Scientist: The target is a plasmid stabilization protein from Alphaproteobacteria, possibly just one domain of it: MRLGFSPSSDRDLEDIADFIATDSPARAFTYIDEIRARCFRLLDAPNGGSPRDDLRQGLRVVPFGNYLIFYRIYPGELRIERILHGARNLAAIFDNDN

The starting design is a 64-residue minibinder: MKEEEYWFLSENFFLAMEVAQLLFENGSKVELSEEQKEAVEFIKKPPKGRFKFIKRVLKKYGLI

Co-folded model of the target and the binder:
Amino acid sequence: MRLGFSPSSDRDLEDIADFIATDSPARAFTYIDEIRARCFRLLDAPNGGSPRDDLRQGLRVVPFGNYLIFYRIYPGELRIERILHGARNLAAIFDNDN
Amino acid sequence: MKEEEYWFLSENFFLAMEVAQLLFENGSKVELSEEQKEAVEFIKKPPKGRFKFIKRVLKKYGLI
């Protein structure tokens, strides 16, 4: 099974890096590396995240700092769907996120 | 092929971040692998408003 990132999650990573870099470019680099490493560790326990079928069928979540990493299992792929700050309105995001 | 396409998109972001980090930490041009060169070319041609942080660092150190 391989790790994948949805187009929306790629944009989420860019936004996270841009946000952190405003205060600390060095931390933006290391934080993105840390998120990537956390995502790779999901391959060792794909069903370890908490189910969030209330937001999307098959959706699972794990925390990372102040962020939530949302993913789903596809044939041969663990796909990161979104990486969102935990204070955001998740229901609105998944209802209006085309 | 589908797997390569999907990994290519994500891998380019992470590789471009790696290149930006090397420039930021060393303050000079560094030797890039072929994969890193491809990632730099990839981020040069995105829709507007993409890769802002990466591009800022690459421009600051003269890579783009």

What does the site look like?

Colleague: The target offers a hydrophobic stretch formed by F5, L13, F29 and I32, bordered by charged residues such as D10, E14, D18, E77 and R79. The binder lays its first helix along that stretch, while a loop and the start of its third helix meet target E14 and D18. Every structure and effect here comes from a prediction model, with nothing measured.

Scientist: Take the mutant with S10T and Q36E. Binder S10 rests on target F5, and binder Q36 has no lasting contact. How does it look for binding?

Colleague: Poor; predicted binding deteriorates. T10 stays on target F5 and adds a hydrogen bond to target D10, while E36 remains off the interface. Binder E3 loses its salt bridge to target R2, but the contacts don't show which replacement is responsible. The starting sequence remains the working design.

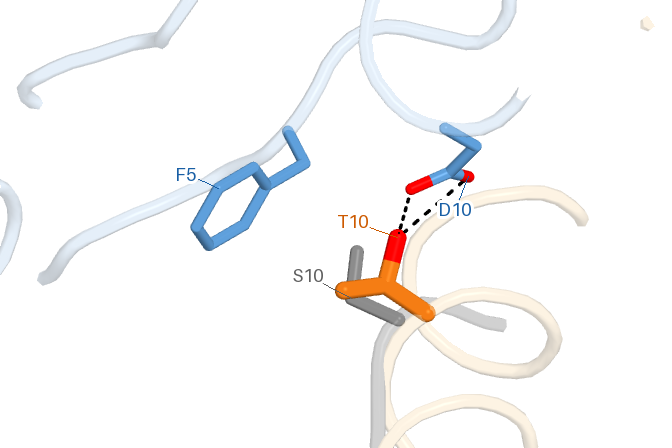
S10T beside target F5 and D10, with the old side chain gray, the new one orange and target residues blue. Dashes in these pictures mark polar contacts in a single prediction; the text counts only contacts that most of the models share.

Scientist: Binder Q21 lies against target F29. Binder R50 forms a salt bridge with target E14, close to the like-charged target R11. What is the expected affinity change for Q21M with R50S?

Colleague: A large decrease, and the model cannot place the binder reliably. Serine is too short and uncharged to replace that salt bridge, which may matter, though Q21M could contribute too.

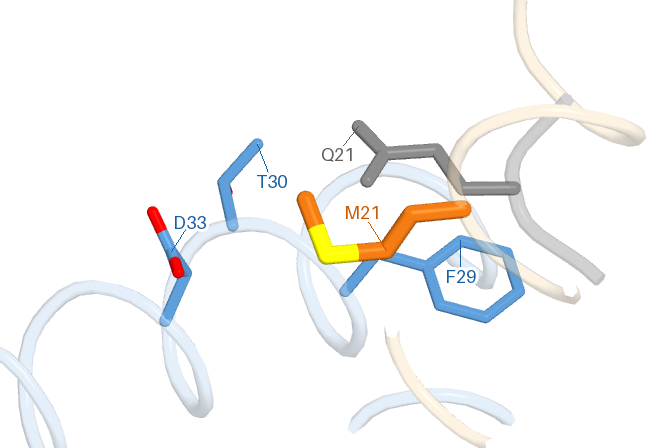
Q21M with target F29, T30 and D33.

Scientist: Binder F24 covers target P25, A26 and F29. Binder F53 touches target D18, A21, P25, A28 and F29. What do F24N and F53L do to binding?

Colleague: They are predicted to weaken it. N24 keeps only target F29, while L53 still fills the space by target A21, P25 and F29. Putting a small polar group over a nonpolar patch is a plausible cost, but this pair can't separate the effects.

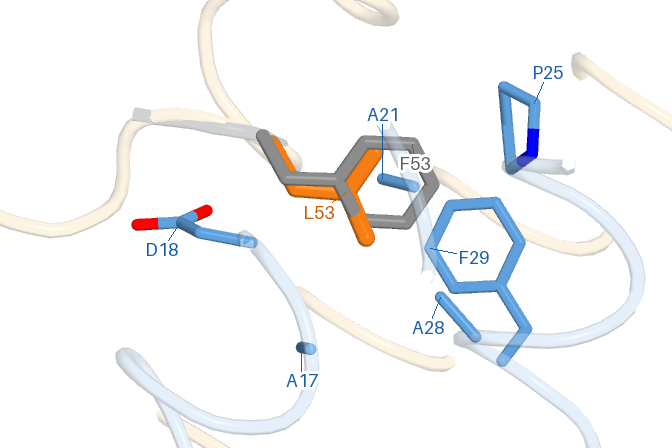
F53L among target A17, D18, A21, P25, A28 and F29.

Scientist: Binder L9 only grazes target D10, and S10 sits on target F5. How does L9A with S10T look?

Colleague: Unremarkable, with predicted binding about the same. A9 is as peripheral as the leucine, and T10 again hydrogen-bonds to target D10 without evident gain. The working design is unchanged.

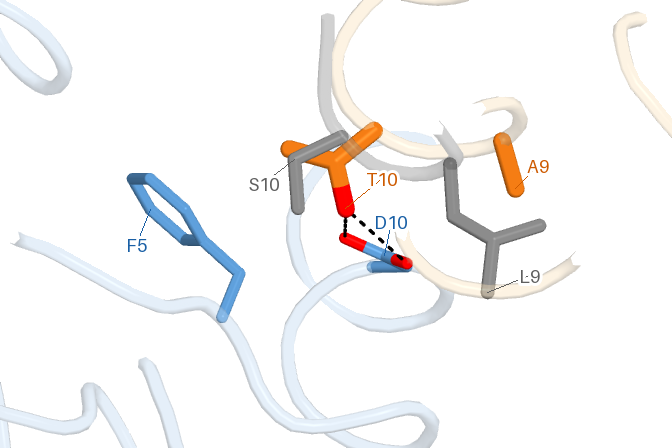
L9A and S10T near target F5 and D10.

Scientist: Binder Y6 lies across target G4, F5 and R79, hydrogen-bonding to R79 and the F5 backbone. Binder A20 touches target F29. What affinity change is expected from Y6E with A20F?

Colleague: A steep drop, with no trustworthy binding arrangement. Glutamate would bring negative charge near target D10 and E77, and phenylalanine may crowd target F29. Either could account for it.

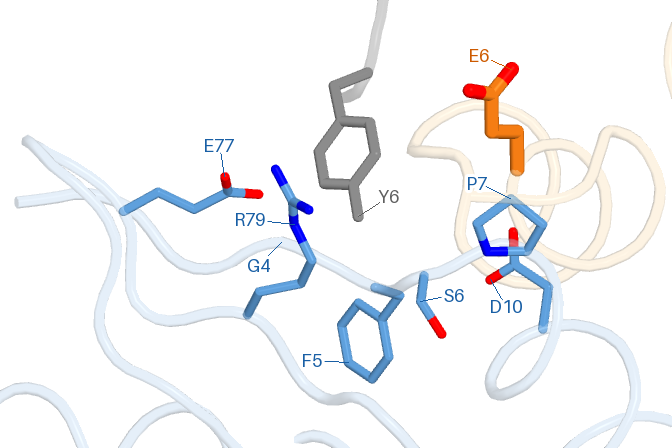
Y6E, laid onto the earlier design's pose, with target F5, D10, E77 and R79.

Scientist: Binder M17 nestles against target F29 and I32, with A20 also on target F29. What do M17L and A20L do to binding?

Colleague: They weaken it greatly in the prediction, and the binder's placement becomes uncertain. Both positions stay hydrophobic, so I suspect shape. Leucine branches where methionine is slender and flexible, and it needs much more room than alanine.

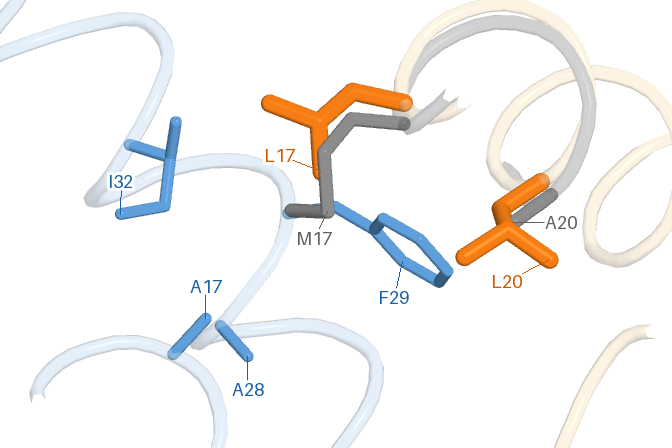
M17L and A20L, laid onto the earlier design's pose, by target A17, A28, F29 and I32.

Scientist: Now Y6R with P46Q. The tyrosine contacts target G4, F5 and R79, while binder P46 is in a loop with no regular target partner. How does that look?

Colleague: Promising: predicted binding improves, and this becomes the working design. R6 keeps the hydrogen bond to the target F5 backbone and forms a salt bridge with target E77, despite having target R79 nearby. That charge pairing is the likeliest explanation, although Q46, still away from the target, could help through the loop.

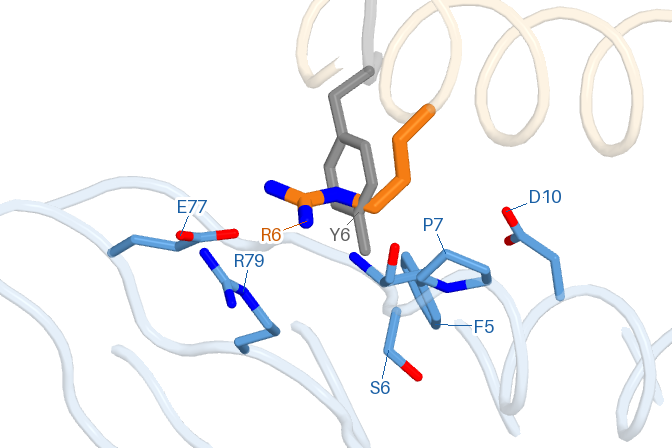
Y6R, with the old binder laid onto the new pose, near target F5, S6, E77 and R79.

Scientist: Binder A20 meets target F29, and binder R56 just brushes target A21. What is the expected affinity change for A20I with R56D?

Colleague: A large decrease, with no dependable pose. Every enlargement of position 20 so far has gone this way, suggesting tight space, though each came with another replacement. D56 also reverses a charge on the helix that approaches target D18.

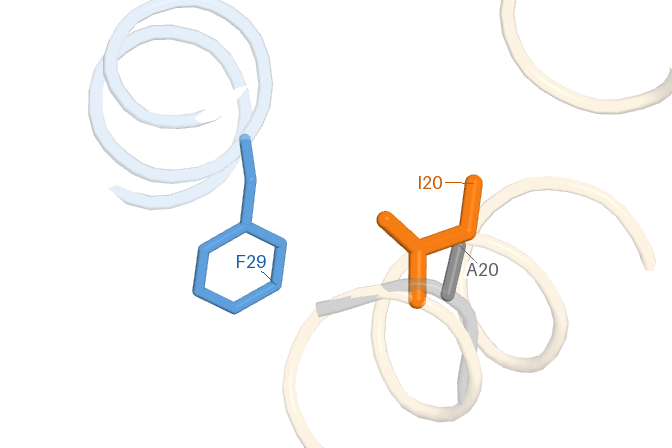
A20I next to target F29.

Scientist: In the working design, binder S10 touches target F5 and now hydrogen-bonds to target D10. Binder V30 has no stable contact. What do S10T and V30A do to binding?

Colleague: They are predicted to strengthen it, so both are carried forward. T10 has the same partners as the serine, A30 stays off the target, and the salt bridge from binder E3 to target R2 disappears. The contacts don't explain the gain. Given its earlier showings, threonine can't simply take the credit.

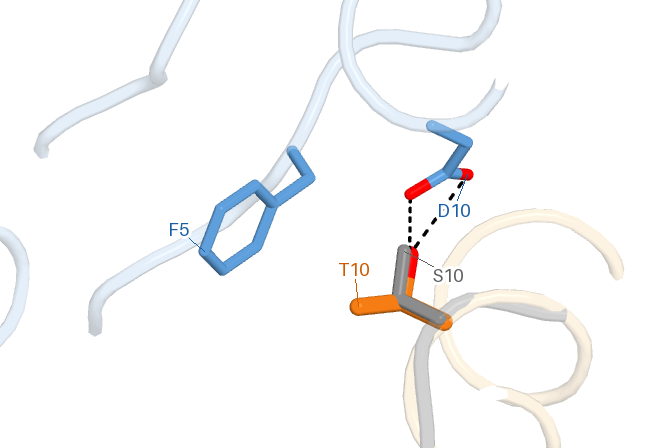
S10T alongside target F5 and D10.

Scientist: Binder V57, in the third helix, makes only slight contact with target F29. How does V57L look?

Colleague: Very poor; modelled binding deteriorates sharply, so valine stays. L57 does pack against target F29, but binder W7 loses contact with target E77 at the other end of the site. Perhaps the longer side chain shifts the whole binder. A closer local contact need not mean a better interface.

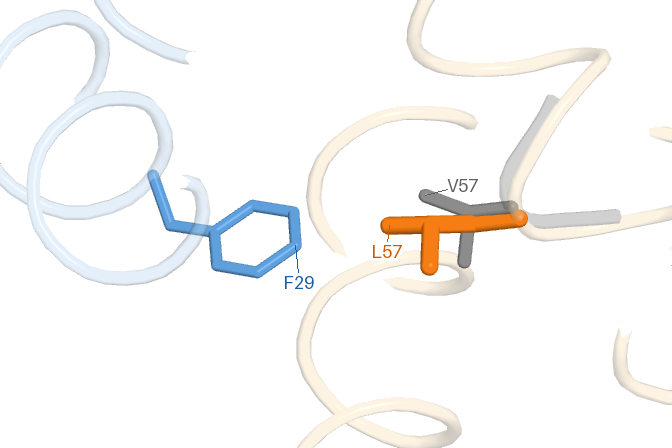
V57L beside target F29.

Scientist: Binder F51 leans on target E14 and hydrogen-bonds to it through its backbone. F53 occupies the patch around target A21, P25 and F29. What affinity change is expected for F51K with F53R?

Colleague: A major decrease, and the model finds no convincing complex. Positive charges might seem suited to target E14 and D18, but position 53 faces mostly nonpolar surface, where burying a charge is costly. Losing both rings may also unsettle the binder's fold.

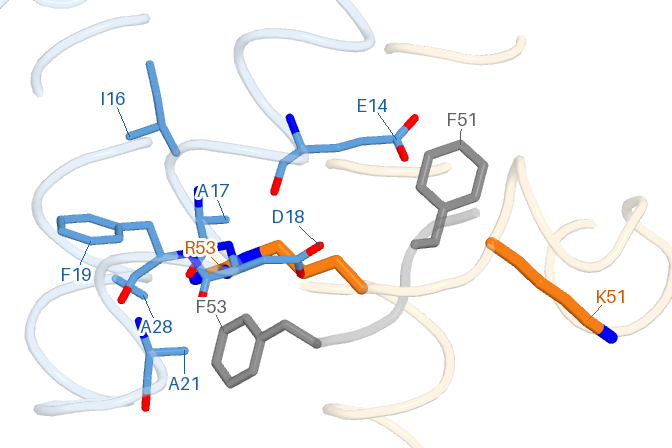
F51K and F53R, laid onto the earlier design's pose, with target E14, A17, D18, A21 and A28.

Scientist: Binder G49 lightly touches target R11, and binder K52 lies against target D18. What do G49Y and K52H do to binding?

Colleague: They weaken it, by the prediction. Y49 merely skims target E14, and H52 makes only glancing contact with target E14 and D18. Binder E3 regains target R2, while W7 loses target E77. Lysine probably suits this acidic edge better, and the loop may also need glycine's flexibility.

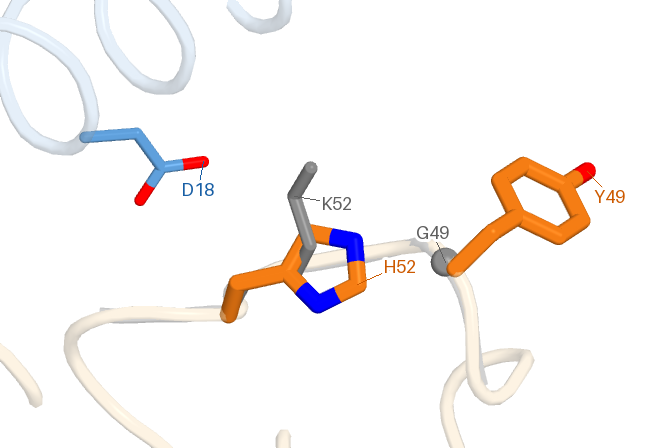
G49Y and K52H near target D18.

Scientist: Binder T10 contacts target F5 and D10, and K52 rests on target D18. How does T10S with K52Y look?

Colleague: Very poor, with a large predicted loss. S10 keeps the same partners, but Y52 hardly reaches target D18, and binder W7 again leaves target E77. This fits a preference for lysine at 52, though losing threonine's methyl group may contribute. Neither replacement is kept.

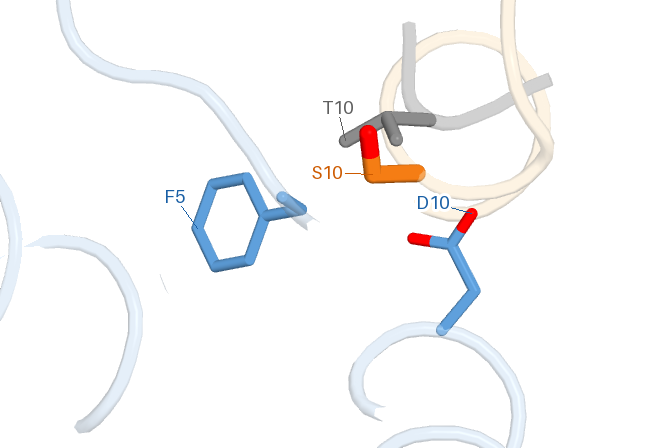
T10S with target F5 and D10.

Scientist: Binder M17 sits on target F29 and I32, and F53 on the patch around target A21 and P25. What is the expected affinity change for M17I with F53K?

Colleague: A large decrease, leaving the pose unresolved. The mutant combines two suspects from before, a branched side chain at 17 and a charge at 53, so it can't tell us which matters more.

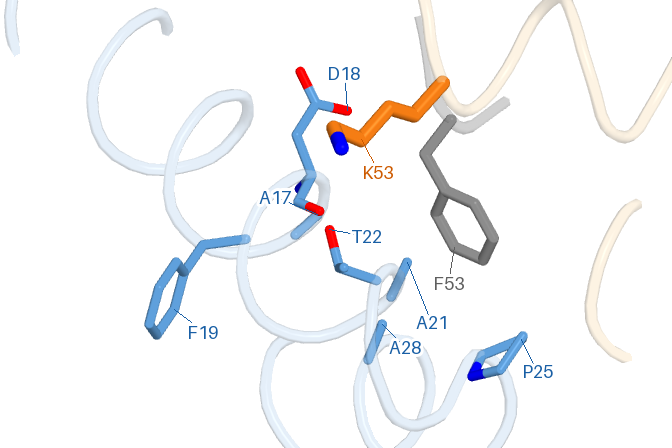
F53K, laid onto the earlier design's pose, near target A17, D18, A21, P25 and A28.

Scientist: Binder F14 fits among target F5, L13, I32 and R36, while F51 lies on target E14. What do F14L and F51Q do to binding?

Colleague: They are predicted to weaken it severely, again without a reliable pose. Leucine may underfill the hydrophobic hollow at 14. Glutamine could still make the backbone hydrogen bond at 51, but lacks the ring that may hold the loop in position.

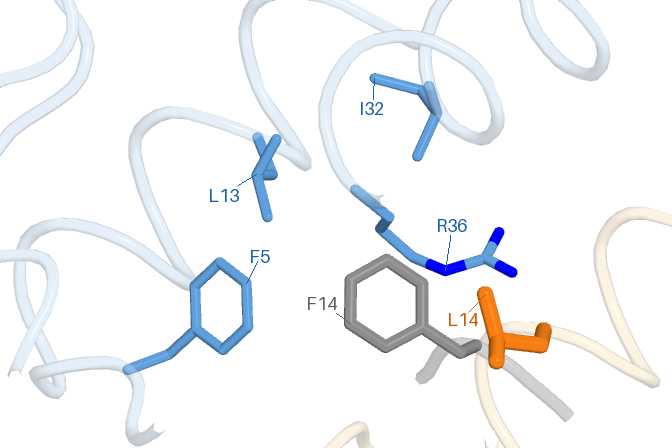
F14L among target F5, L13, I32 and R36.

Scientist: Binder F53 touches target A21, P25, A28 and F29, and its backbone hydrogen-bonds to target D18. How does F53L look on its own?

Colleague: Promising: predicted binding improves, and it joins the working design. L53 gives up target A28 but keeps those other contacts. Binder K52 gains a backbone hydrogen bond to target D18, R56 bonds to the target A21 backbone, and V57 settles on target F29. Binder L9 loses target D10, and F13 loses target I32. The smaller hydrophobic side chain seems to let the third helix sit closer. That points toward F24N as the earlier problem, although the background differed.

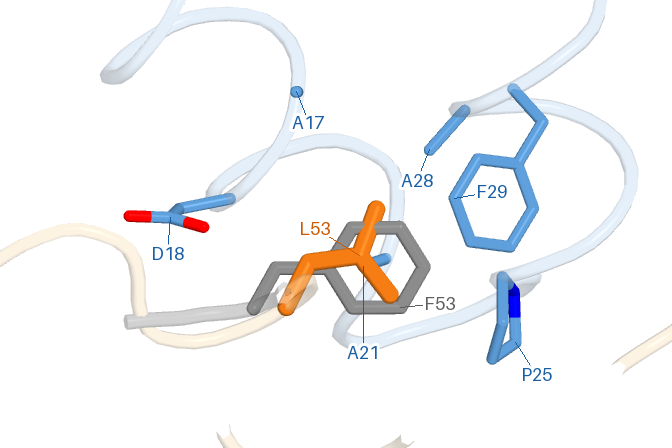
F53L with target A17, D18, A21, P25, A28 and F29.

Scientist: Which design comes out best overall?

Colleague: That one, carrying Y6R, S10T, V30A, P46Q and F53L. It has a confidently modelled interface and far better predicted binding than the start. Its sequence is: MKEEERWFLTENFFLAMEVAQLLFENGSKAELSEEQKEAVEFIKKQPKGRFKLIKRVLKKYGLI

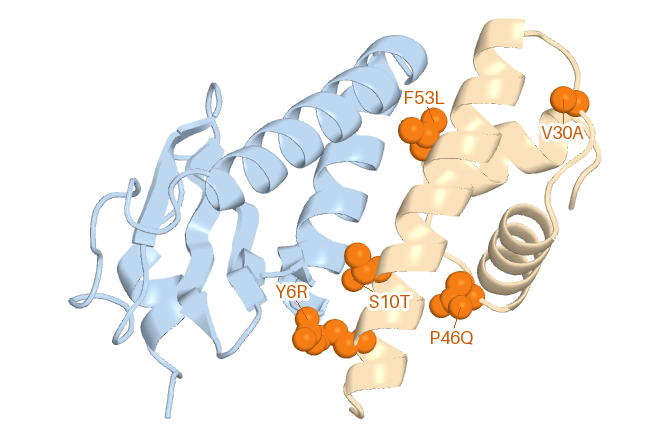
The whole final complex, with the target pale blue, the binder pale orange and side chains that differ from the start as orange spheres.

Scientist: So what does this target want from a binder?

Colleague: The predictions favor a closely fitted hydrophobic face. On the binder, that means aromatic F14 in the hollow by target F5, L13 and I32, flexible M17 and small A20 against target F29, and F24 over target P25 and A26. Leucine suits position 53 and valine position 57, the only preferences isolated by single replacements.

Around that face, they favor positive binder side chains at the target's acidic residues: R6 at E77, R50 at E14 and K52 at D18. Binder T10 offers a hydroxyl to target D10, W7 covers the target's first strand, and F51 lies against target E14.

They disfavor extra bulk at binder positions 20 and 57, branching at 17, charge at 53, an acid at 6, and losing the rings at 14, 24 or 51. Most of those warnings come from paired replacements, so they remain inferences.